# Fitting a nanobody to an acidic antitoxin surface

The surface this nanobody covers is mostly helical and rich in aspartate and glutamate, with leucine, valine and tyrosine side chains among them. It belongs to the target, a ribbon-helix-helix domain antitoxin protein from Eubacteriales. Nothing here is measured in a lab: the structures are computed, and each outcome is a prediction about the interface.

Target sequence: MVKDAYDMFFKNISMQFHDDSLVNALVEDAEELAKYGEKRVALENFLENVLANEVTISKEAVTLAEKAFSDAPNDYDIEIINELKKTDVT

Starting nanobody: QVQLVESGGGLVQAGGSLRLSCTASGYTYTFSLMAWYRQAPGKERELVAAITRRGRAVYADSVKGRFTISRDNTKNTVSLQMDSLKPEDTAVYYCNARYVNSARGLRIRFWGQGTQVTVSS

Backbone model:
């Protein structure tokens, strides 16, 4: 997983969703999963729940997530990114 | 109002197996994350395994290759298959489920009461 893009993704999320209790809860869950060395699963969990709760993240955030996954592409992550690209952005 | 009901704990000899199960009772949610934690006497509660909505699993290093987490979203059930058990796996195991809903503006974490797992040498 591309770690710089991962870090930039969550920085972008923090800037857009400052004091958003729903997004902050999803970030906390991602931080816990990443603590066990599974940053890829952490980002997958975050994005799955962004989609499930119809949270609109910026095009920049979607690009950063795609870059974060780019070192080891798999069909699962590609599908998540494609779903995000179909969502209207703020 | 939602209660997590755990089962499957008990006493087992080292090298044995147990399967923990946890089912949400009451109002049915699709949980964002389901997990098993454990706490041994004198230690802090630690994550054992977690499973995402779409079925991606994370494991603590100490249990990788021995434990398997799974979930059934239609029954709101999470299970932990524990194989090759060791005395250091002795702990109270807690089910955890997390719900996030933008329409209700709520983040809710549910905890089970815990089930004892004891592994004798």
């Amino acid at each position: 997983m591309v770690k710089d893009a991962y870090d930039m993704f969550f920085k972008n999320i923090s800037m857009q969703f400052h004091d958003d209790s729903l997004v902050n809860a999803l970030v906390e869950d991602a931080e816990e999963l990443a603590k066990y060395g599974e940053k890829r699963v952490a980002l997958e969990n975050f994005l799955e729940n962004v989609l499930a709760n119809e949270v609109t993240i910026s095009k920049e955030a979607v690009t950063l997530a795609e870059k974060a996954f780019s070192d080891a592409p798999n069909d699962y992550d590609i599908e998540i990114i494609n779903e995000l690209k179909k969502t209207d952005v703020t | 109002q939602v209660q997590l009901v755990e089962s499957g704990g008990g006493l087992v000899q080292a090298g044995g197996s147990l399967r923990l199960s946890c089912t949400a009772s009451g109002y049915t949610y699709t949980f964002s994350l389901m997990a098993w934690y454990r706490q041994a006497p004198g230690k802090e509660r630690e994550l054992v395994a977690a499973i995402t909505r779409r079925g991606r699993a994370v494991y603590a290093d100490s249990v990788k290759g021995r434990f398997t987490i799974s979930r059934d979203n239609t029954k709101n059930t999470v299970s932990l298959q524990m194989d090759s058990l060791k005395p250091e796996d002795t702990a109270v195991y807690y089910c955890n489920a997390r719900y996030v809903n933008s329409a209700r503006g709520l983040r809710i974490r549910f905890w089970g009461q815990g089930t004892q797992v004891t592994v004798s040498s």

Residues are numbered sequentially along each chain, not by an antibody scheme. Each variant is compared with the baseline, the best design so far. Replacements are always in the binder, and target residues are marked as such.

## CDR2 and CDR3 along the helices

What does R53S+S102R do to the starting design? In CDR2, R53 hydrogen bonds to target N49. In CDR3, S102 rests on target N53 and makes a backbone hydrogen bond to it.

Predicted binding is unchanged, so the baseline stays. S53 bonds to target E48 instead, while R102 keeps the backbone bond, packs against target L22 and V55, and forms a salt bridge with target D20. Binder R107 loses its bridge to target E28, so gains and losses may cancel.

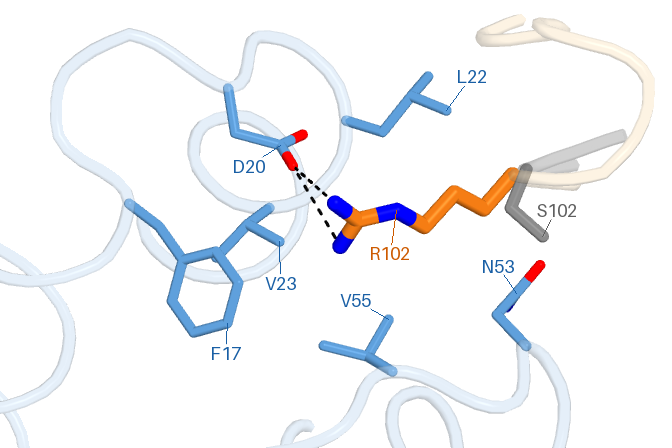
S102R near target D20, L22, N53 and V55, with the old side chain gray, the new one orange and target residues blue. Here and below, any dashes link polar atoms that lie close in one sampled model; only those that persist from model to model count as bonds in the text.

How does R53T+R54N fare? Next to R53 and its bond to target N49, R54 lies against target E48 and Y76 and forms a salt bridge with target E83.

Predicted binding is greatly reduced. T53 only grazes target E48, and N54 hydrogen bonds to target E48 and Y76 but has no link to E83. Since a serine at 53 was tolerated, the loss of the long, charged R54 is the likelier cause.

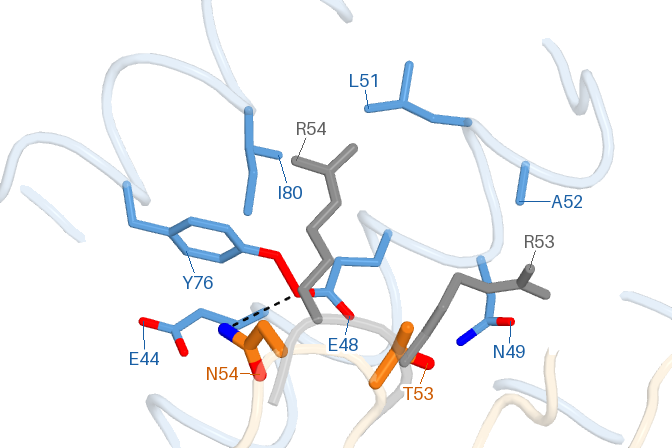
R53T and R54N among target E48, N49, Y76 and I80.

What follows from N101R+R107S in CDR3? N101 only brushes target L22 and N53, whereas R107 covers target A25 and pairs with target E28.

The variant is predicted to bind about as well as the baseline and is not kept. R101 stays as peripheral as the asparagine, and S107 hardly reaches target A25. The salt bridge from 107 appears dispensable, perhaps because water competes well for it.

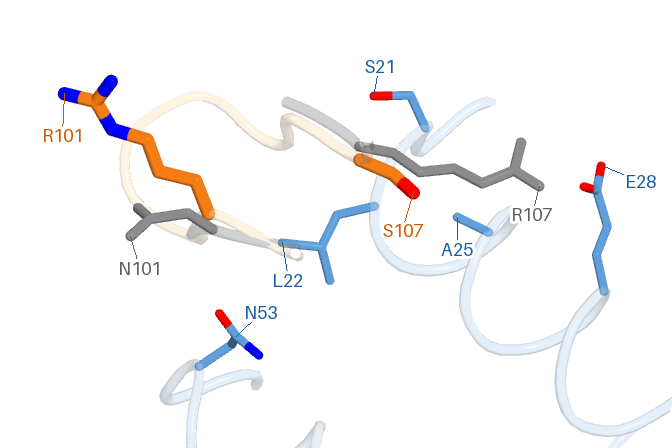
N101R and R107S beside target L22, A25, E28 and N53.

What about R56F+S102G? R56, in CDR2, lies on target V41 and E44 and forms a salt bridge with the latter, while S102 sits against target N53.

The pair is expected to hurt. F56 touches only target V41, G102 keeps its backbone bond but no longer packs, and binder R54 slips off target E48. A phenyl ring cannot balance a glutamate's charge, though glycine's flexibility may also contribute.

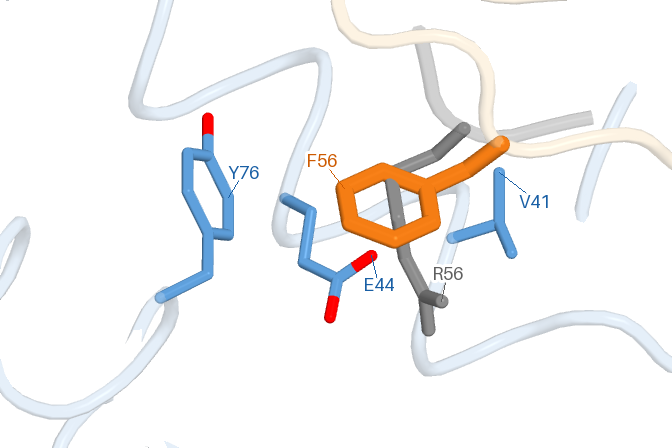
R56F next to target V41, E44 and Y76.

## CDR1 and the surrounding arginines

How does the interface respond to S32N+R109H? S32, in CDR1, is in faint contact with target D29, N45 and N49, and R109, in CDR3, forms a salt bridge with target D29.

Predicted binding holds level, and the baseline stands. N32 hydrogen bonds to target D29 and packs against target N49, while H109 makes no lasting contact. The new bond may offset the lost bridge, or neither may matter much.

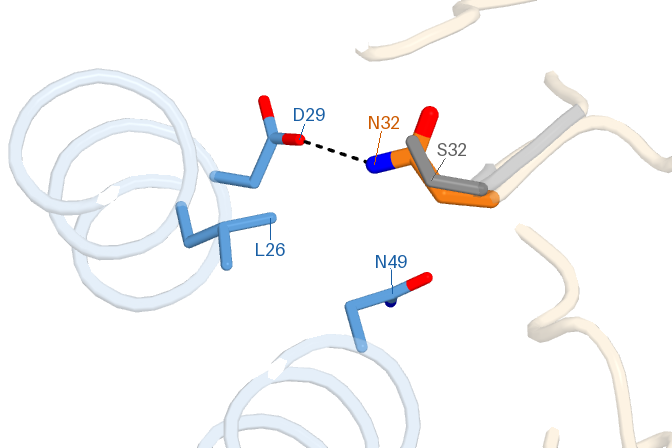
S32N with target L26, D29 and N49.

What happens with S32P+R54K? The serine has only light contacts, while R54 spans target E48, Y76 and E83.

This variant is predicted to bind more weakly. P32 meets target N49, K54 retains only target Y76, and binder S102 loses its backbone bond to target N53. Positive charge alone does not preserve the E83 bridge, which may need arginine's reach and broad tip. Proline could also be straining CDR1.

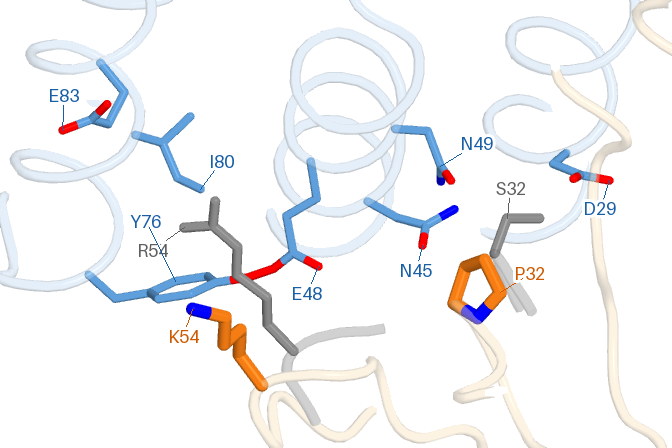
S32P and R54K near target N49, E48, Y76 and E83.

Where does R54T+R56K lead? These two CDR2 arginines form salt bridges with target E83 and E44, respectively, and pack on the residues nearby.

Predicted binding is reduced. T54 hydrogen bonds to target E48 but gives up Y76 and E83, and K56 keeps the bridge to target E44 without the packing. Binder V58 and R109 pick up contacts, which seemingly cannot replace what the two arginines supplied.

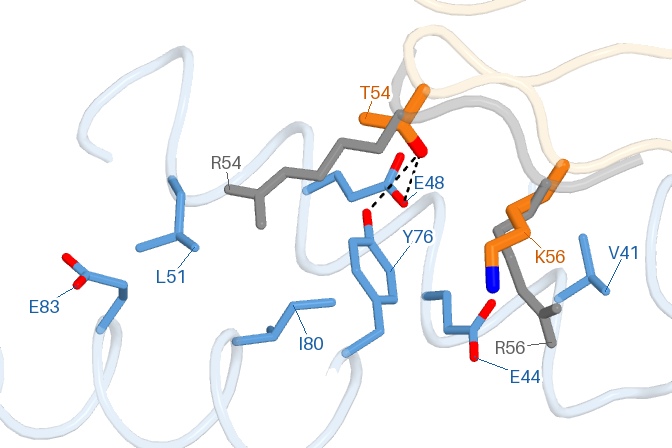
R54T and R56K facing target V41, E44, E48, Y76 and E83.

## CDR3 and its neighbours at the interface

What is the effect of R98Y+V100S? In CDR3, R98 forms salt bridges with target D29 and E32, and V100 nestles against target L22 and L26.

The variant is predicted to bind far more weakly. Y98 still lies on target D29 and hydrogen bonds to E32, but carries no charge, and S100 largely lets go of the leucines. Binder A60 and S102 lose contacts too. Removing both charge pairing and nonpolar packing probably explains the drop, in unknown proportions.

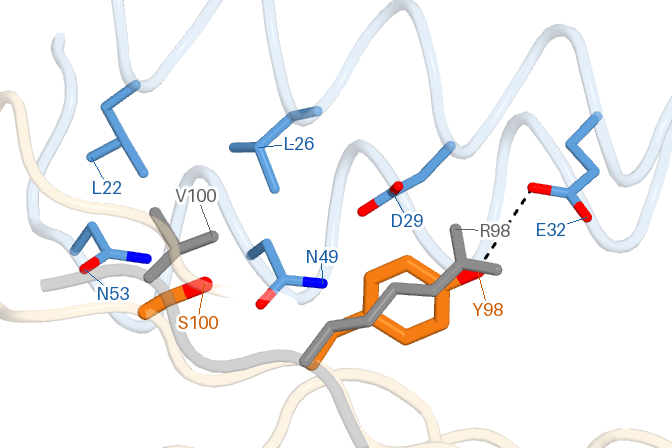
R98Y and V100S opposite target L22, L26, D29 and E32.

And A57D+R98P? A57, in CDR2, just brushes target V41, while R98 engages target D29 and E32.

Together they are expected to hurt. D57 finds no stable partner, P98 scarcely touches target D29, and binder A60 and S102 again lose contacts. Both replacements make the binder more negative against an acidic surface, a plausible cause, and proline may also distort CDR3.

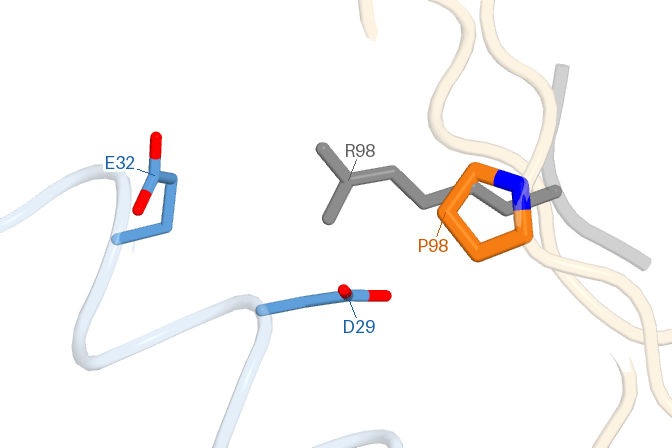
R98P beside target D29 and E32.

How do the aromatic side chains of T52W+R107F fare? T52, in CDR2, packs against target N45, and R107 contacts target A25 and E28.

Predicted binding falls sharply. W52 adds target V41 and a hydrogen bond to N45, and F107 spreads over target A25, L26 and D29. However, binder V58, A60 and V100 lose their packing on target L33, Y36 and L22, respectively. The rings may be propping the two proteins apart.

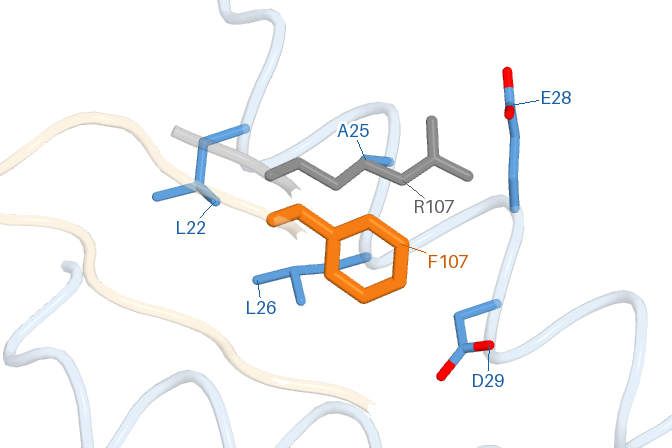
R107F over target A25, L26, E28 and D29.

What comes of V58A+S102A? V58, in CDR2, touches target L33, E38 and V41, and S102 meets target N53 through packing and its backbone.

Predicted binding is improved, and this variant becomes the baseline. A58 keeps target E38 and V41, and A102 keeps both contacts with target N53. Binder T52 and R53 gain hydrogen bonds to target E48, and R53 also packs on target A52. A smaller residue at 58 may let CDR2 settle closer, although the two replacements are not tested separately.

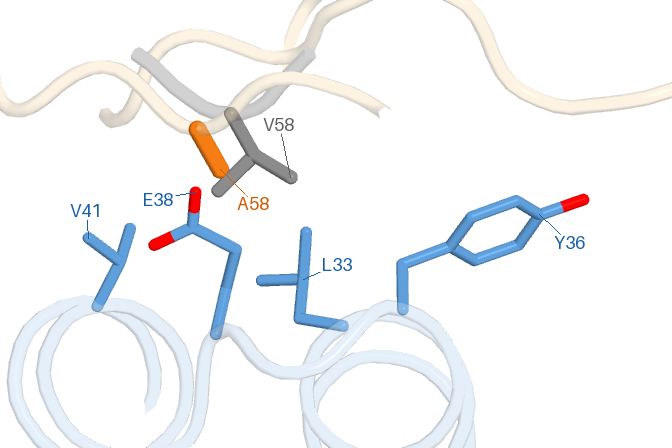
V58A among target L33, Y36, E38 and V41.

What does A58V+R107Q do to this baseline? A58 rests on target E38 and V41, and R107 now lies along target S21 and A25 while pairing with E28.

Predicted binding is reduced. V58 regains target L33, but binder Y59 loses a backbone hydrogen bond to target E38, and Q107 retains only target A25. Because R107 could be replaced earlier without evident cost, the result suggests that alanine suits 58 better than valine.

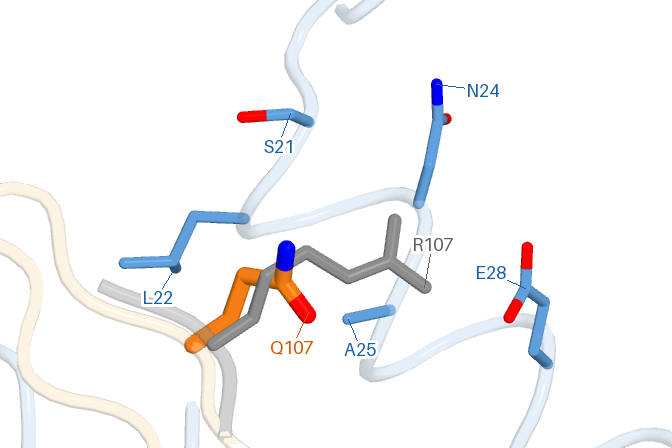
R107Q near target S21, A25 and E28.

## CDR1 and CDR2 around the central helix face

How does S32L+G105Y turn out? Both original residues are at the fringe of contact, S32 near target D29, N45 and N49, and G105, in CDR3, near target S21.

The pair is expected to hurt badly. L32 packs on target N49 and A52, and Y105 on target L22. Binder R107 and R109 gain salt bridges, but L47 and R53 lose backbone bonds to target Y36 and E48, and R56 comes close to the like-charged target R40. The added bulk probably shifts the binder's seating.

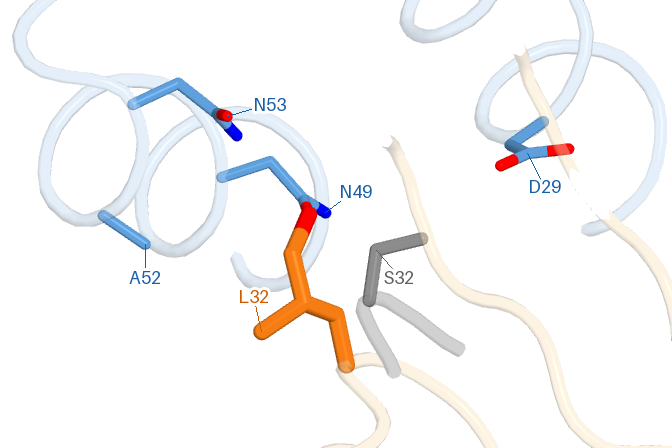
S32L with target D29, N49, A52 and N53.

What happens with R54I+A57G? R54 packs on target E48 and Y76, bonds to E48 through the backbone and pairs with E83, while A57 skims target V41.

Predicted binding is much weaker. I54 preserves the packing but neither polar link, and G57 remains marginal. Nonpolar contact at 54 seems insufficient, in line with the other replacements there, though glycine may loosen the loop as well.

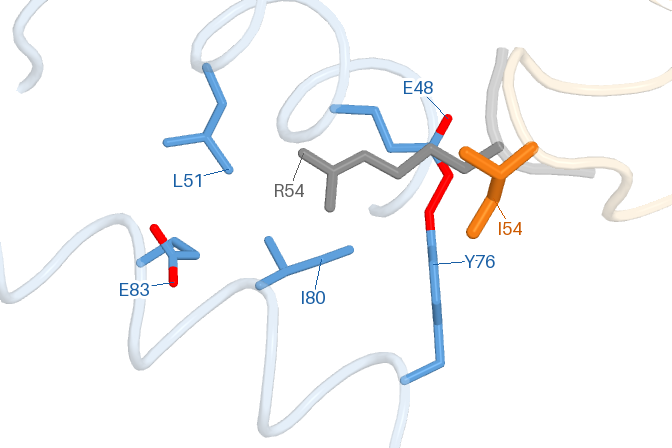
R54I against target E48, Y76, I80 and E83.

What is the result of S32A+R98F? S32 contributes little direct contact, and R98 pairs with target D29 and E32.

The variant is predicted to bind far more weakly. A32 remains peripheral, and F98 lies on target A25 and D29 with no salt bridge. Binder R53, Y59 and V100 also lose contacts. As with tyrosine and proline at 98, leaving these carboxylates without the arginine is the likely problem.

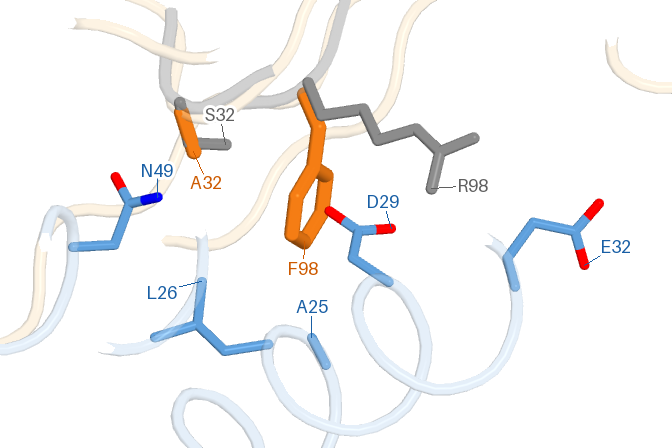
S32A and R98F near target A25, D29, E32 and N49.

How about L33Y+R56K? Binder L33, in CDR1, packs against target D29, and R56 now lies on target E44 and Y76, with a salt bridge to E44.

Predicted binding is greatly reduced. K56 reproduces the arginine's contacts, and Y33 extends to target L33 and N45. Meanwhile, binder Y37 loses its packing on target E32, and L47 and A102 lose backbone bonds. Crowding by the tyrosine is a reasonable inference, though the lysine cannot be cleared.

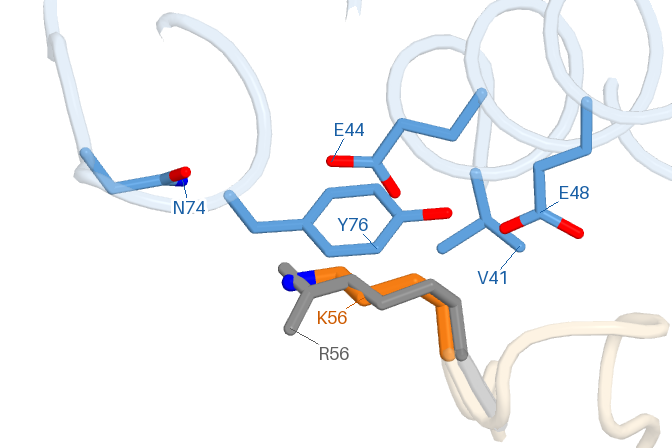
R56K beside target E44, E48 and Y76.

What does L33I+R107S bring? Binder L33 sits on target D29, and R107 contacts target S21, A25 and E28.

This variant is predicted to bind more tightly and becomes the baseline. I33 packs against target L33 and N45, while S107 hardly touches the target. Binder R98 trades its bridge to target E32 for one to E28, and R53 loses target N49 and A52. Isoleucine may find a better nonpolar partner without tyrosine's bulk. The earlier level result with R107S points toward I33, but does not isolate it.

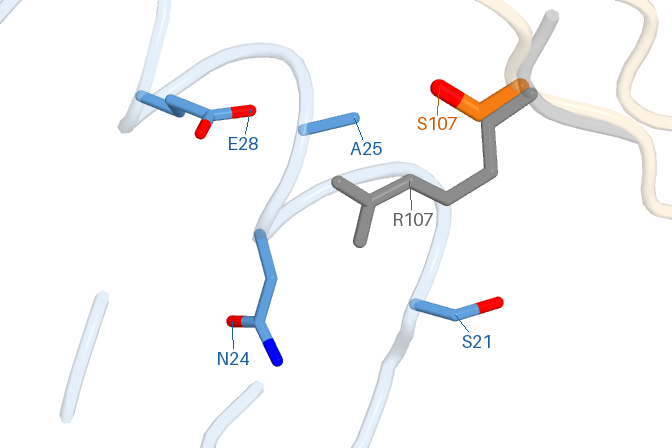
R107S near target S21, A25 and E28.

What does S32Q+R53I do? S32 now only grazes target N49, and R53 holds target E48 through a backbone hydrogen bond.

Predicted binding drops steeply. The complex cannot be modelled reliably, so contacts offer no explanation. Glutamine might crowd position 32, or a branched side chain at 53 might disturb CDR2.

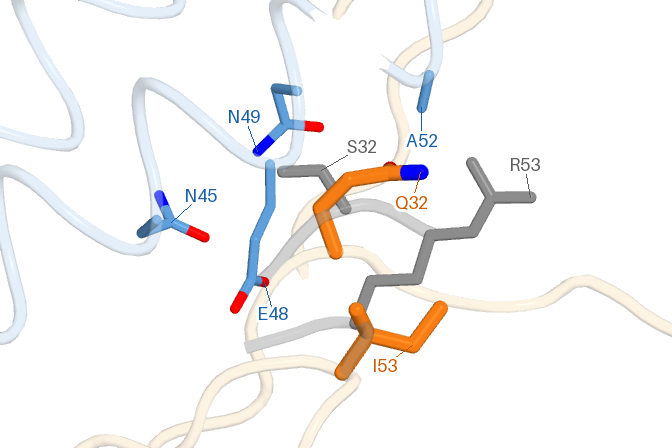
S32Q and R53I with target N45, E48, N49 and A52.

## The whole interface

The best design carries L33I+V58A+S102A+R107S. It is predicted to bind far more tightly than the starting nanobody, and its interface is modelled with confidence.

Final nanobody: QVQLVESGGGLVQAGGSLRLSCTASGYTYTFSIMAWYRQAPGKERELVAAITRRGRAAYADSVKGRFTISRDNTKNTVSLQMDSLKPEDTAVYYCNARYVNAARGLSIRFWGQGTQVTVSS

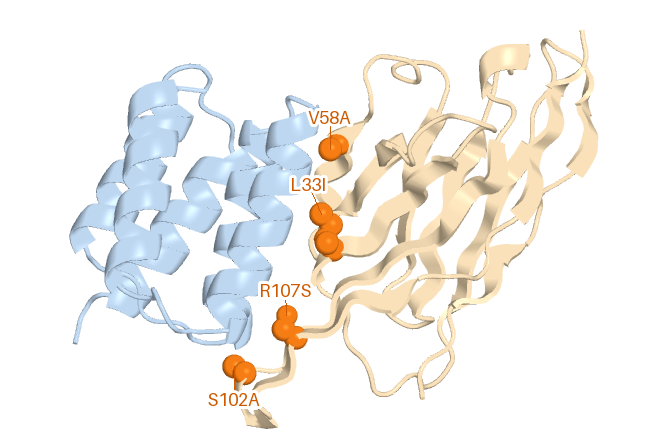
The final complex, with the target pale blue, the binder pale orange and side chains that differ from the start as orange spheres.

Since replacements come in pairs, advice on single positions is inferred. The predictions favor arginine at binder 54, spanning target E48, Y76 and E83, at 56, against target E44, and at 98, between target E28 and D29. Variants that replace any of these fare worse, even with lysine at 54 or 56, whereas the arginines at 107 and 109 appear optional.

Between the charges, the predictions favor compact side chains: I33 on target L33 and N45, T52 on target N45 and E48, A58 on target E38 and V41, V100 on target L22, and A102 on target N53. Binder Y37, L47, Y59 and K64, never varied here, hold target E32, Y36 and E38.

The predictions argue against aromatic rings at 33, 52 or 98, leucine, glutamine or proline at 32, and probably added negative charge. On this surface, extra contacts at one position often come with losses elsewhere, so the favored binder pairs well-placed arginines with side chains small enough to preserve its backbone hydrogen bonds to target Y36, E38 and E48.